The starting design is an antibody Fv, a VH domain paired with a VL domain, set against a heme-binding protein. All structures and outcomes described here come from computation, not measurement.

Target: MSTTAVTPLTTQDAEALVTAAHHAAEAAGVTVSVTVLDAGGHLLAFRRDDRAVLISGETSTRKAYTALQLNAPTADLVDAVQPGGLFHTLPTALDRPLLFLAGGVPVHREGRLIGAIGVGGGAPDQDHGFASAAVRALA

Starting design: VH: QVQLVESGGGVVQPGRSLRLSCAASGFTFSKFYMHWVRQAPGKGLEWVALIRLVGVLKYYSDSVKGRFTISRDNSKNTLYLQLKSLRPDDTAVYYCVGRRRYLEGGLEDHWGQGTLVTVSS VL: DIQMTQSPSSLSASIGDRVTITCRASRHIVFELNWYQHKPGRAPKLLIYEADRLEAGVPSRFSGSGSGTDFTFTISSLQPEDFATYYCQQTLSDRSAFGGGTKVDIK

Folding the sequences together gives this model.
């Protein structure tokens, strides 16, 4: 993965993603936290609605991280933790836990992974929709 | 080329069982969410069931829950629907449907031609 | 569960007319809505996905719009081959649902 051949995810991009995800959640009457990570997994932007459930801050970050590390929406990765799935029996060797719950979406530009967004606080399918709406709005 | 071919339809009496199969080719079956969709004569399309990528997470419409079982065998590229306790209102063409969303946009949405199930006394 | 209310249930129009079909979701589905064309004896054909994205090979006279709960499908200039039944489908929930369908008859 290389960000030098494609315009990296900027702070301005990250703020736009956060705003778009919160806008979609507000329209649905759902309070959320939103995390945006760059391609290296470093925080670019975060915002929690005042009334969002407190764990949503951490879950939004873990969903973004998971989507980034596996380059897939966490909605599609839920199957991996089911009985018979790859991560059902995964050893505890990982220093940074993954969260296999819908709401994390990778961000691509020109076919390259440039970051990820995570949304927590709604139902998982809603969180995925809000994250997807944000990515769609950025393009 | 992409192909989904349903089989196993036929005429059966109420209360009996039937097993539908859908053979897939031309795409990576294990990456696709697989659905059954049916259409009764003179009626609209009805979503019946979904089975997700590894075959563990399964969802059913209320009209069939408890009577139908969806399954998949990714090693054989085959989707199944076991229909038990059939009723006349289960009479329909049953379509096999595969869907995959892509990260940069785009959707693969593949439909079979359907197999007819007729439940009549 | 998310119910989809599609209207009208049928309509008649002349070749060249603008045709508009609506779907309303019982809950906010963001943009997770597909539009299908279904002709007797054939499998349904995807026309629009994600509310407003045109499927490859689909003529540009077909379009979709909307987000949240209210969605619109438009045929800008009806052609003879557009005689069909059209369906919306919400795809936000794993427990999916179709609208009731709209039969478009050529007057």
């Amino acid at each position: 993965m290389s960000t030098t051949a494609v315009t990296p995810l900027t702070t301005q991009d990250a703020e736009a993603l956060v705003t778009a995800a919160h806008h979609a959640a507000e329209a649905a009457g759902v309070t959320v936290s939103v995390t945006v990570l760059d391609a290296g997994g470093h925080l670019l932007a975060f915002r929690r609605d005042d009334r969002a459930v407190l764990i949503s801050g951490e879950t939004s970050t873990r969903k973004a991280y998971t989507a980034l590390q596996l380059n897939a929406p966490t909605a599609d990765l839920v199957d991996a933790v089911q009985p018979g799935g790859l991560f059902h029996t995964l050893p505890t060797a990982l220093d940074r836990p993954l969260l296999f719950l819908a709401g994390g979406v990778p961000v691509h530009r020109e076919g390259r992974l440039i970051g990820a967004i995570g949304v927590g606080g709604g139902a998982p399918d809603q969180d995925h929709g809000f994250a997807s709406a944000a990515v769609r709005a950025l393009a | 080329q992409v192909q989904l071919v349903e089989s196993g339809g036929g005429v059966v009496q109420p209360g009996r069982s039937l097993r539908l199969s859908c053979a897939a080719s031309g795409f990576t079956f294990s990456k696709f969410y697989m659905h059954w969709v049916r259409q009764a004569p003179g009626k609209g399309l009805e979503w019946v069931a979904l089975i997700r990528l590894v075959g563990v997470l399964k969802y059913y419409s209320d009209s069939v829950k408890g009577r139908f079982t969806i399954s998949r065998d990714n090693s054989k590229n085959t989707l199944y629907l076991q229909l038990k306790s059939l009723r006349p209102d289960d009479t329909a063409v049953y379509y096999c449907v595969g869907r995959r969303r892509y990260l940069e946009g785009g959707l693969e949405d593949h439909w079979g031609q359907g197999t007819l199930v007729t439940v009549s006394s | 569960d998310i119910q989809m209310t599609q209207s009208p249930s049928s309509l008649s129009a002349s070749i060249g007319d603008r045709v508009t079909i609506t779907c309303r979701a019982s809950r906010h589905i963001v943009f997770e809505l597909n539009w299908y064309q279904h002709k007797p004896g054939r499998a349904p054909k995807l026309l629009i996905y994600e509310a407003d994205r045109l499927e490859a090979g689909v003529p540009s006279r077909f379009s979709g719009s909307g987000s949240g709960t209210d969605f619109t499908f438009t045929i800008s200039s009806l052609q003879p081959e557009d005689f069909a039944t059209y369906y919306c489908q919400q795809t936000l929930s794993d427990r999916s649902a179709f609208g009731g369908g709209t039969k478009v008859d050529i007057k």

Residues are numbered sequentially along each chain, not by an antibody scheme. Binder residues are labelled VH or VL, and unlabelled residues belong to the target.

On the VH side, CDR-H2 lies against D79 and Q82, with VH R52 forming a salt bridge to D79. Nearby, VH Y33 hydrogen-bonds to D76, while CDR-H3 reaches H108. The VL loops cover A28 and the helix running from D125 to R136, where VL E50 and VL D52 pair with the arginine. Each new design is built on, and compared with, the best so far, called the working design.

The VL H28Q variant is predicted to bind about as strongly as the starting design. The histidine rests against A28, and the glutamine keeps that contact while also touching A27 and hydrogen-bonding to its backbone. The added bond brings no evident gain, perhaps because water satisfies these groups equally well. The change is not kept.

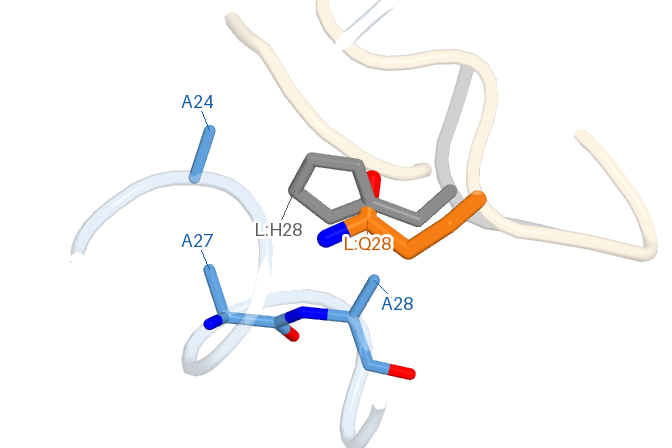
VL H28Q beside A24, A27 and A28, with the old side chain in gray, the new in orange and target residues in blue. Only one of the repeated predictions is pictured each time, with dashes for its possible hydrogen bonds; only those that persist from model to model count as bonds in the text.

VH L103N/VL L92F enhances the predicted affinity. The VH leucine lies against P73, P106 and H108; asparagine gives up P73 but hydrogen-bonds to H108 and the P106 backbone. In VL, the larger phenylalanine extends the contact with D125 to Q126. Either better polar pairing or broader packing could account for the gain. Both changes enter the working design.

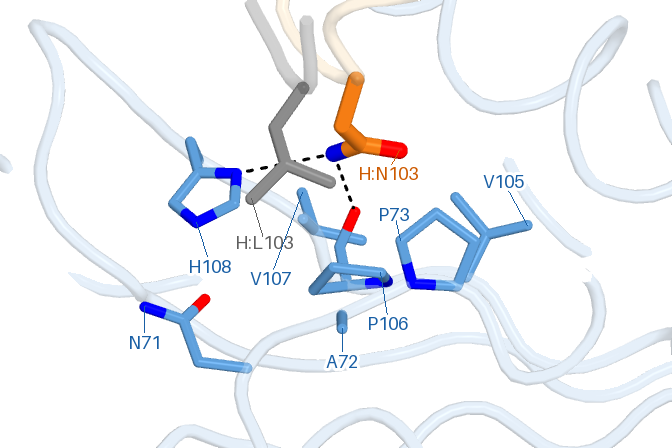
VH L103N near P73, P106 and H108.

VH E108F is expected to leave the strength of the complex about the same. Neither side chain makes lasting contact with the target. Elsewhere in the loop, VH Y102 gains contact with P73 while VH N103 loses its hydrogen bonds, shifts that may offset each other. The glutamate stays.

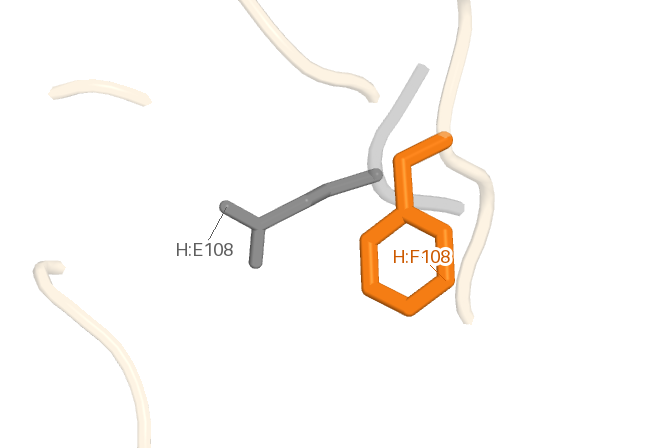
VH E108F, with no target residue close enough to be drawn.

The VH V56I variant is predicted to bind more strongly. Valine touches Q82, whereas isoleucine, one carbon larger, also reaches G84. The backbone at VH 54, 55 and 56 now hydrogen-bonds to D79, although the salt bridge from VH R52 is lost. A slightly larger branched side chain appears to seat the loop more snugly around the aspartate. This becomes the working design.

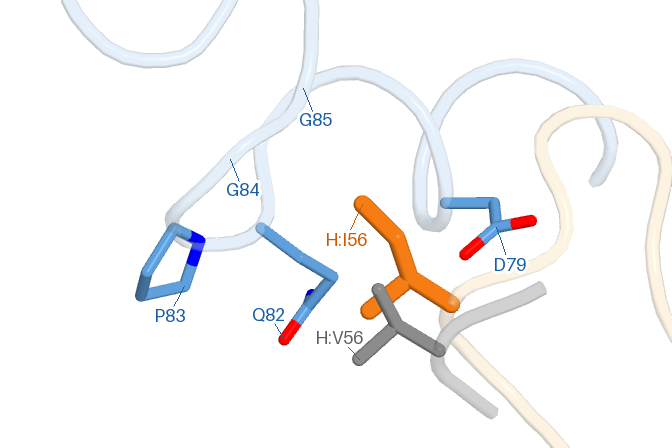
VH V56I beside D79, Q82 and G84.

VH I56N/VL D52E sharply diminishes the modelled affinity. The VL glutamate preserves the salt bridge to R136. The VH asparagine hydrogen-bonds to the D79 backbone but no longer reaches G84, and VH G55 and VH L57 lose their backbone bonds to D79. Disturbance of CDR-H2 is the likelier cause, though the changes are not tested apart. Neither is kept.

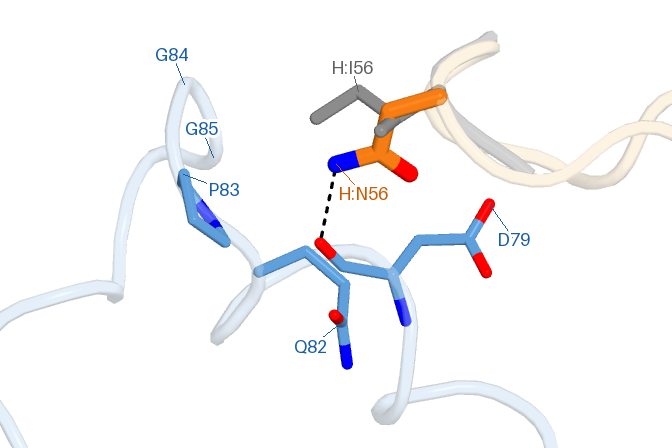
VH I56N beside D79, Q82 and G84.

VH Y33F/L53M is expected to weaken the complex greatly. Methionine sits against D76 much as leucine does. Phenylalanine, however, lacks the hydroxyl through which tyrosine hydrogen-bonds to D76, and its ring only grazes that residue. Depriving a carboxylate of its partner plausibly explains the loss, although the more flexible methionine may contribute. The working design stands.

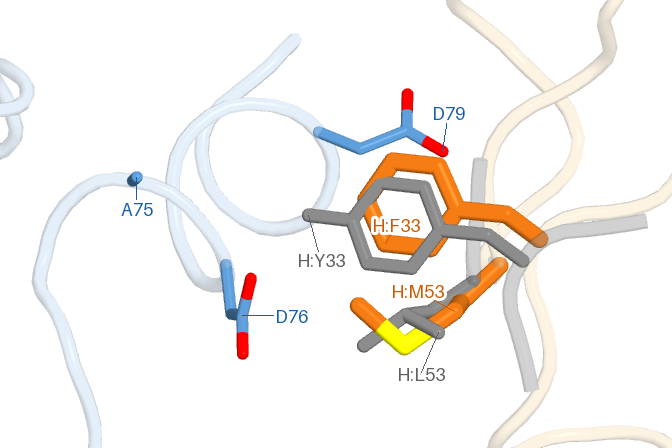
VH Y33F/L53M near A75, D76 and D79.

The VH I56N/L57N variant is predicted to bind far less strongly. In the working design, VH I56 covers Q82 and G84, VH L57 lies along V78, D79 and Q82, and both bond to D79 through the backbone. With asparagines here, the Fv cannot be placed reliably on the target, so its contacts are unknown. The loop may depend on nonpolar bulk at these positions, and the pair is discarded.

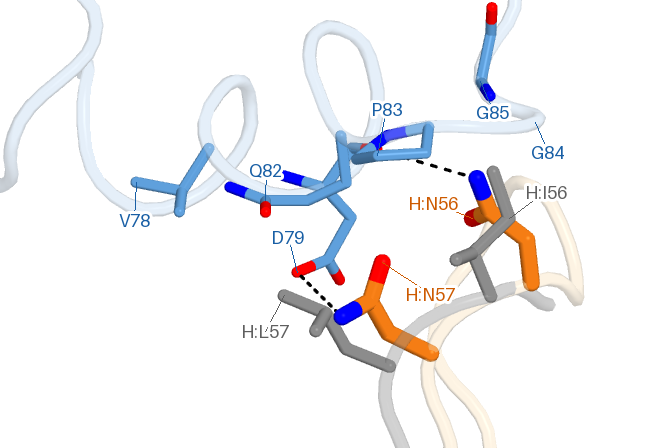
VH I56N/L57N with V78, D79, Q82 and G84.

VH L53Y/I56R greatly reduces the computed affinity. Tyrosine maintains the contact with D76 and adds a backbone bond to D79. Arginine retains Q82 but loses G84 and its own backbone bond to D79, and it forms no salt bridge despite the nearby acid. VH V54 also leaves A80, and VL E50 loses its salt bridge to R136, suggesting that the bulkier pair shifts the whole Fv. Neither change is retained.

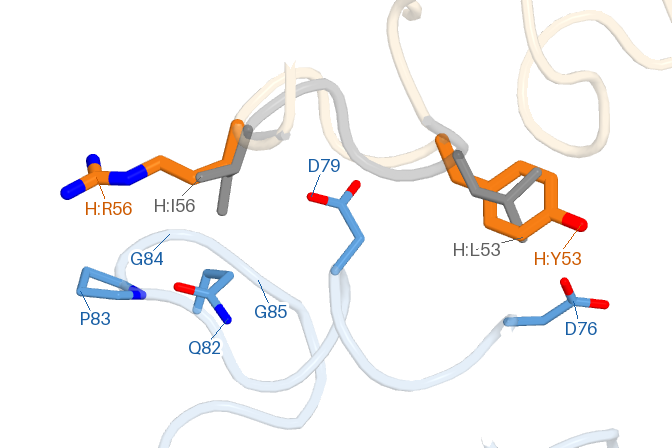
VH L53Y/I56R near D76, D79, Q82 and G84.

VH V54Y/Y102E is expected to strengthen the complex. Like valine, the tyrosine at VH 54 contacts D79 and A80 and bonds to D79 through its backbone, but it also reaches the hydrophobic L86. VH 102 has no persistent target contact before or after, although VH E104 gains contact with R109 and VH N103 loses its bond to P106. Reaching L86 is an attractive explanation, but an indirect effect through CDR-H3 remains possible. Both changes are carried forward.

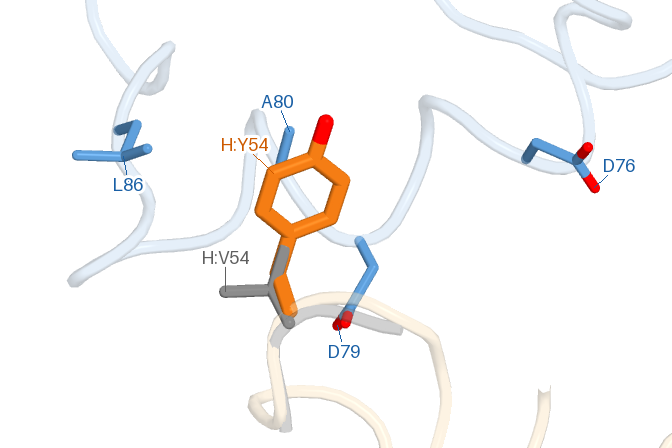
VH V54Y beside D76, D79, A80 and L86.

The VH Y54W/L57Y variant is predicted to bind much less strongly. Tryptophan, although larger than tyrosine, misses L86. The tyrosine at VH 57 keeps the leucine's packing and adds a hydrogen bond to Q82, but VH G55 no longer bonds to D79. The bulkier rings may distort a loop that already fits well, so the working design is unchanged.

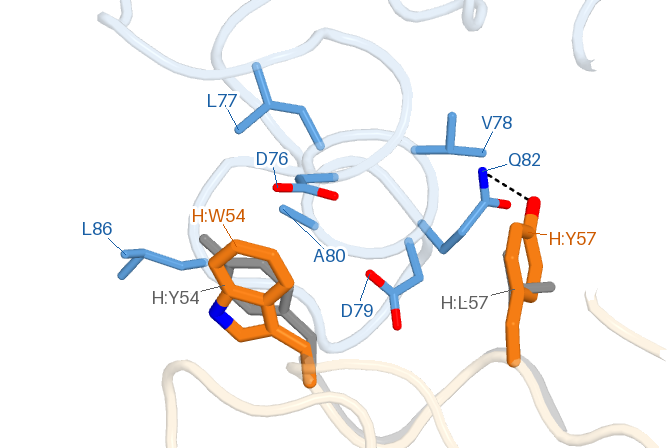
VH Y54W/L57Y near V78, D79, A80, Q82 and L86.

VH I56S/VL F92Y diminishes the predicted affinity. Serine preserves the backbone bond to D79 and the contact with Q82. The VL tyrosine still lies on D125 and Q126 and adds a hydrogen bond to the Q126 backbone. The contacts do not explain the decline, though serine offers less nonpolar surface than isoleucine. The pair is set aside.

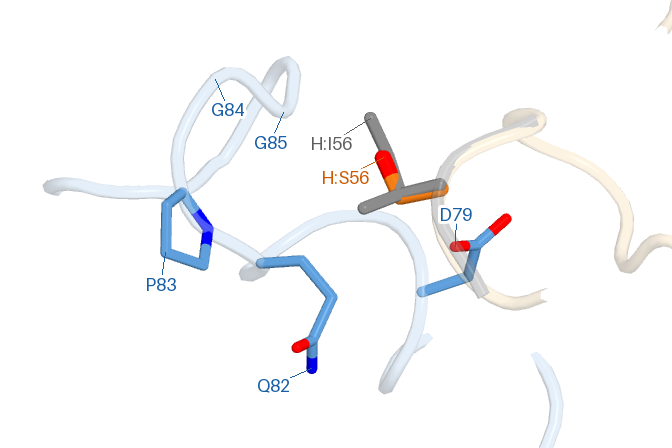
VH I56S beside D79, Q82 and G84.

VH E104R/VL D52Y is expected to weaken the complex severely. VH E104 lies along H108, R109 and E110 and hydrogen-bonds to the backbone of E110 and G111, while VL D52 forms a salt bridge with R136. Neither replacement holds on to the target. Arginine cannot accept hydrogen bonds from backbone amides, and tyrosine has no charge to pair with R136, so both losses may matter. The acidic residues stay.

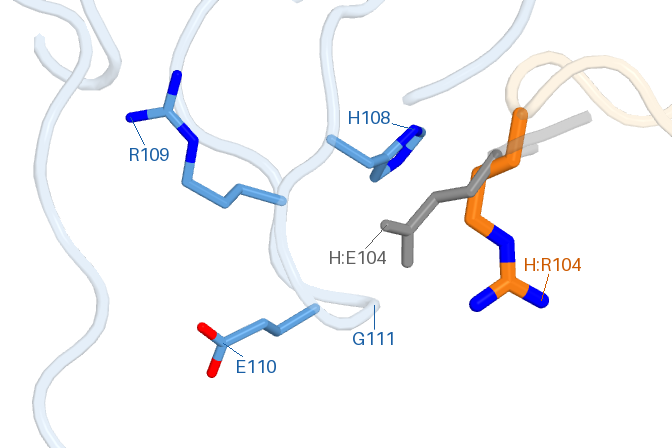
VH E104R near H108, R109, E110 and G111.

The VH N103T/VL H28F variant is predicted to bind less strongly. Threonine touches H108, as asparagine does in the working design, and phenylalanine adds A27 to the histidine's contact with A28. No lost contact accounts for the result, and neither change is kept.

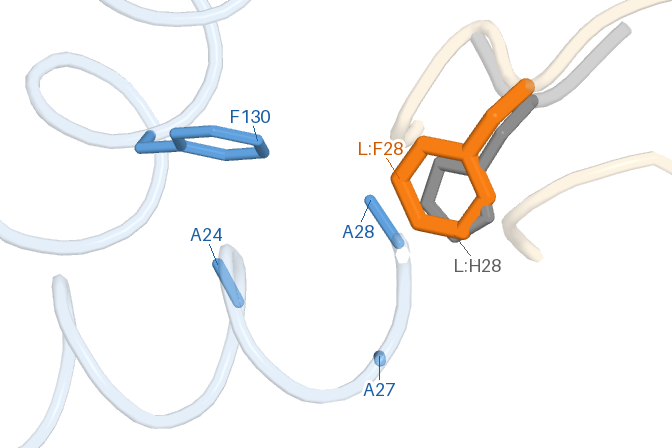
VL H28F beside A24, A27, A28 and F130.

VH R52F lowers the modelled affinity. Both side chains lie against D79, but only arginine can donate a hydrogen bond to the A75 backbone. VH L53 also loses contact with D76. Because this change is made alone, it points directly to a preference for arginine, probably for its hydrogen bonding and its positive charge beside an acidic patch. Arginine is retained.

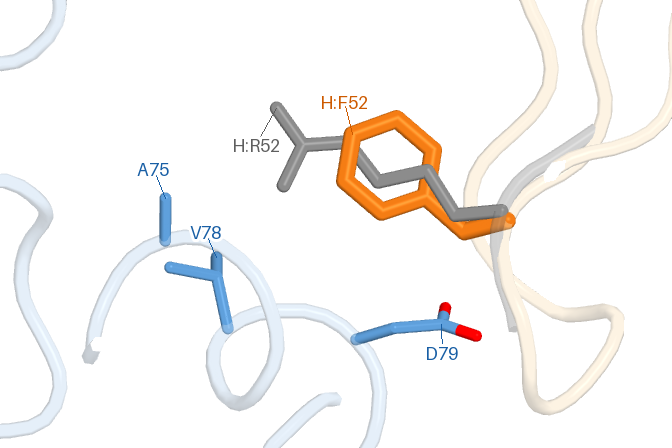
VH R52F beside A75, V78 and D79.

VH Y33N/VL F31E is expected to weaken the complex greatly. Asparagine is apparently too short to reach D76 as tyrosine does. The VL glutamate gains a salt bridge to R136 but gives up the phenylalanine's packing across S132, A133 and R136, and VL E50 loses its backbone bond to R136. The new charge pair seems poor compensation for these losses, and both aromatic residues stay.

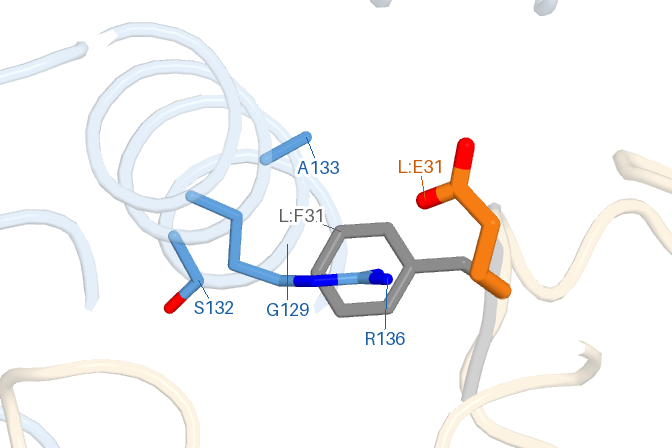
VL F31E against G129, S132, A133 and R136.

The VH L53V/Y54F variant is predicted to bind less strongly. Valine, shorter than leucine, only brushes D76 and D79. Phenylalanine keeps the tyrosine's contacts with D79 and A80 but falls short of L86. Each change trims a side chain and loses some packing, so either may be responsible. Neither is adopted.

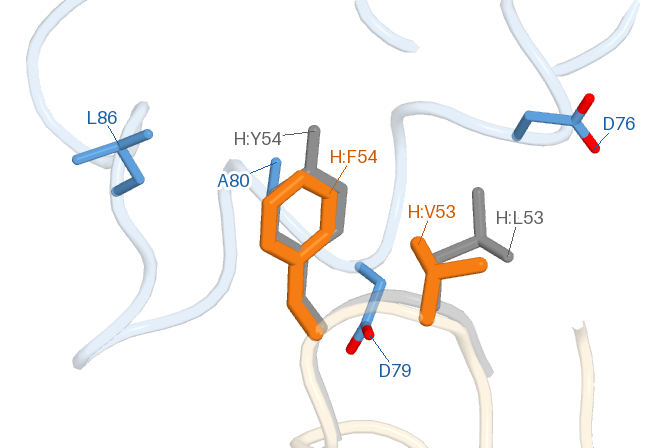
VH L53V/Y54F near D76, D79, A80 and L86.

VH L53E/N103D sharply diminishes the computed affinity. Where leucine rests on D76, glutamate brings a negative charge close to both D76 and D79, making repulsion a likely cause. The aspartate still touches H108, but the adjacent VH E104 loses its packing against R109 and E110, so this change may contribute too. Both are dropped.

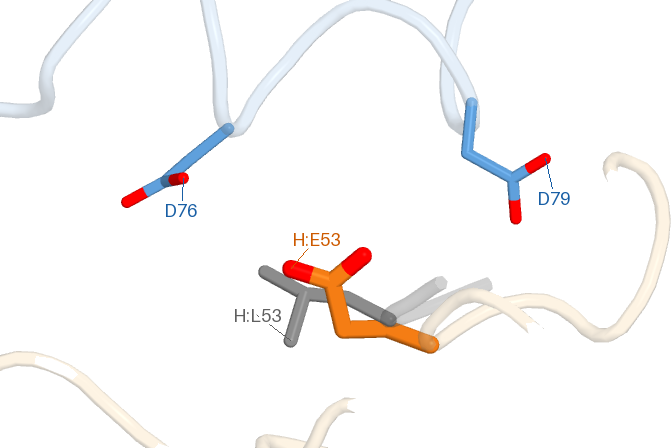
VH L53E beside D76 and D79.

The best design overall carries VH V54Y/V56I/Y102E/L103N and VL L92F. It is predicted to bind much more strongly than the starting design, and its interface is modelled with confidence.

Final design: VH: QVQLVESGGGVVQPGRSLRLSCAASGFTFSKFYMHWVRQAPGKGLEWVALIRLYGILKYYSDSVKGRFTISRDNSKNTLYLQLKSLRPDDTAVYYCVGRRRENEGGLEDHWGQGTLVTVSS VL: DIQMTQSPSSLSASIGDRVTITCRASRHIVFELNWYQHKPGRAPKLLIYEADRLEAGVPSRFSGSGSGTDFTFTISSLQPEDFATYYCQQTFSDRSAFGGGTKVDIK

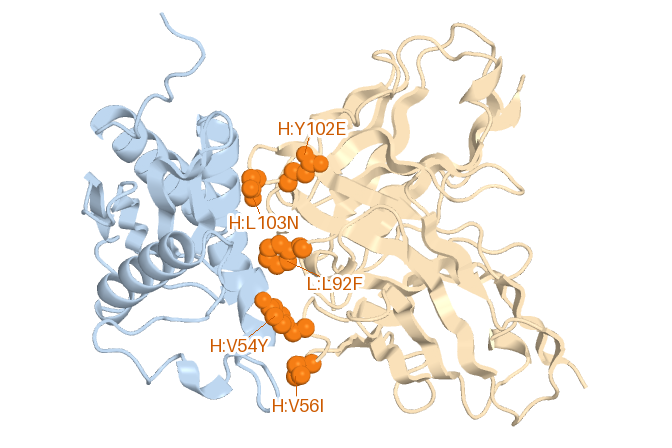
The final complex, with the target in pale blue, the binder in pale orange and side chains that differ from the start as orange spheres.

The predictions favor a binder that meets the acidic D76 and D79 with hydrogen-bond donors: tyrosine at VH 33, arginine at VH 52 and the backbone of VH 54 to 57. Around these, they favor closely fitted packing from leucine at VH 53 and 57, isoleucine at VH 56 and a tyrosine at VH 54 that reaches L86. The other side of the interface is carried by asparagine at VH 103 against H108, glutamate at VH 104 along the backbone of E110 and G111, phenylalanines at VL 31 and 92 on the helix, and acids at VL 50 and 52 facing R136.

The predictions disfavor negative charge beside D76 and D79, polar replacements at VH 56, further bulk in CDR-H2, and removal of the acids at VH 104 and VL 52. Most of these preferences come from paired changes, so they are less certain than those for VH R52 and VH I56. Throughout, an added hydrogen bond or salt bridge is no guarantee of a predicted gain, especially when it costs existing packing or loosens the loop around D79.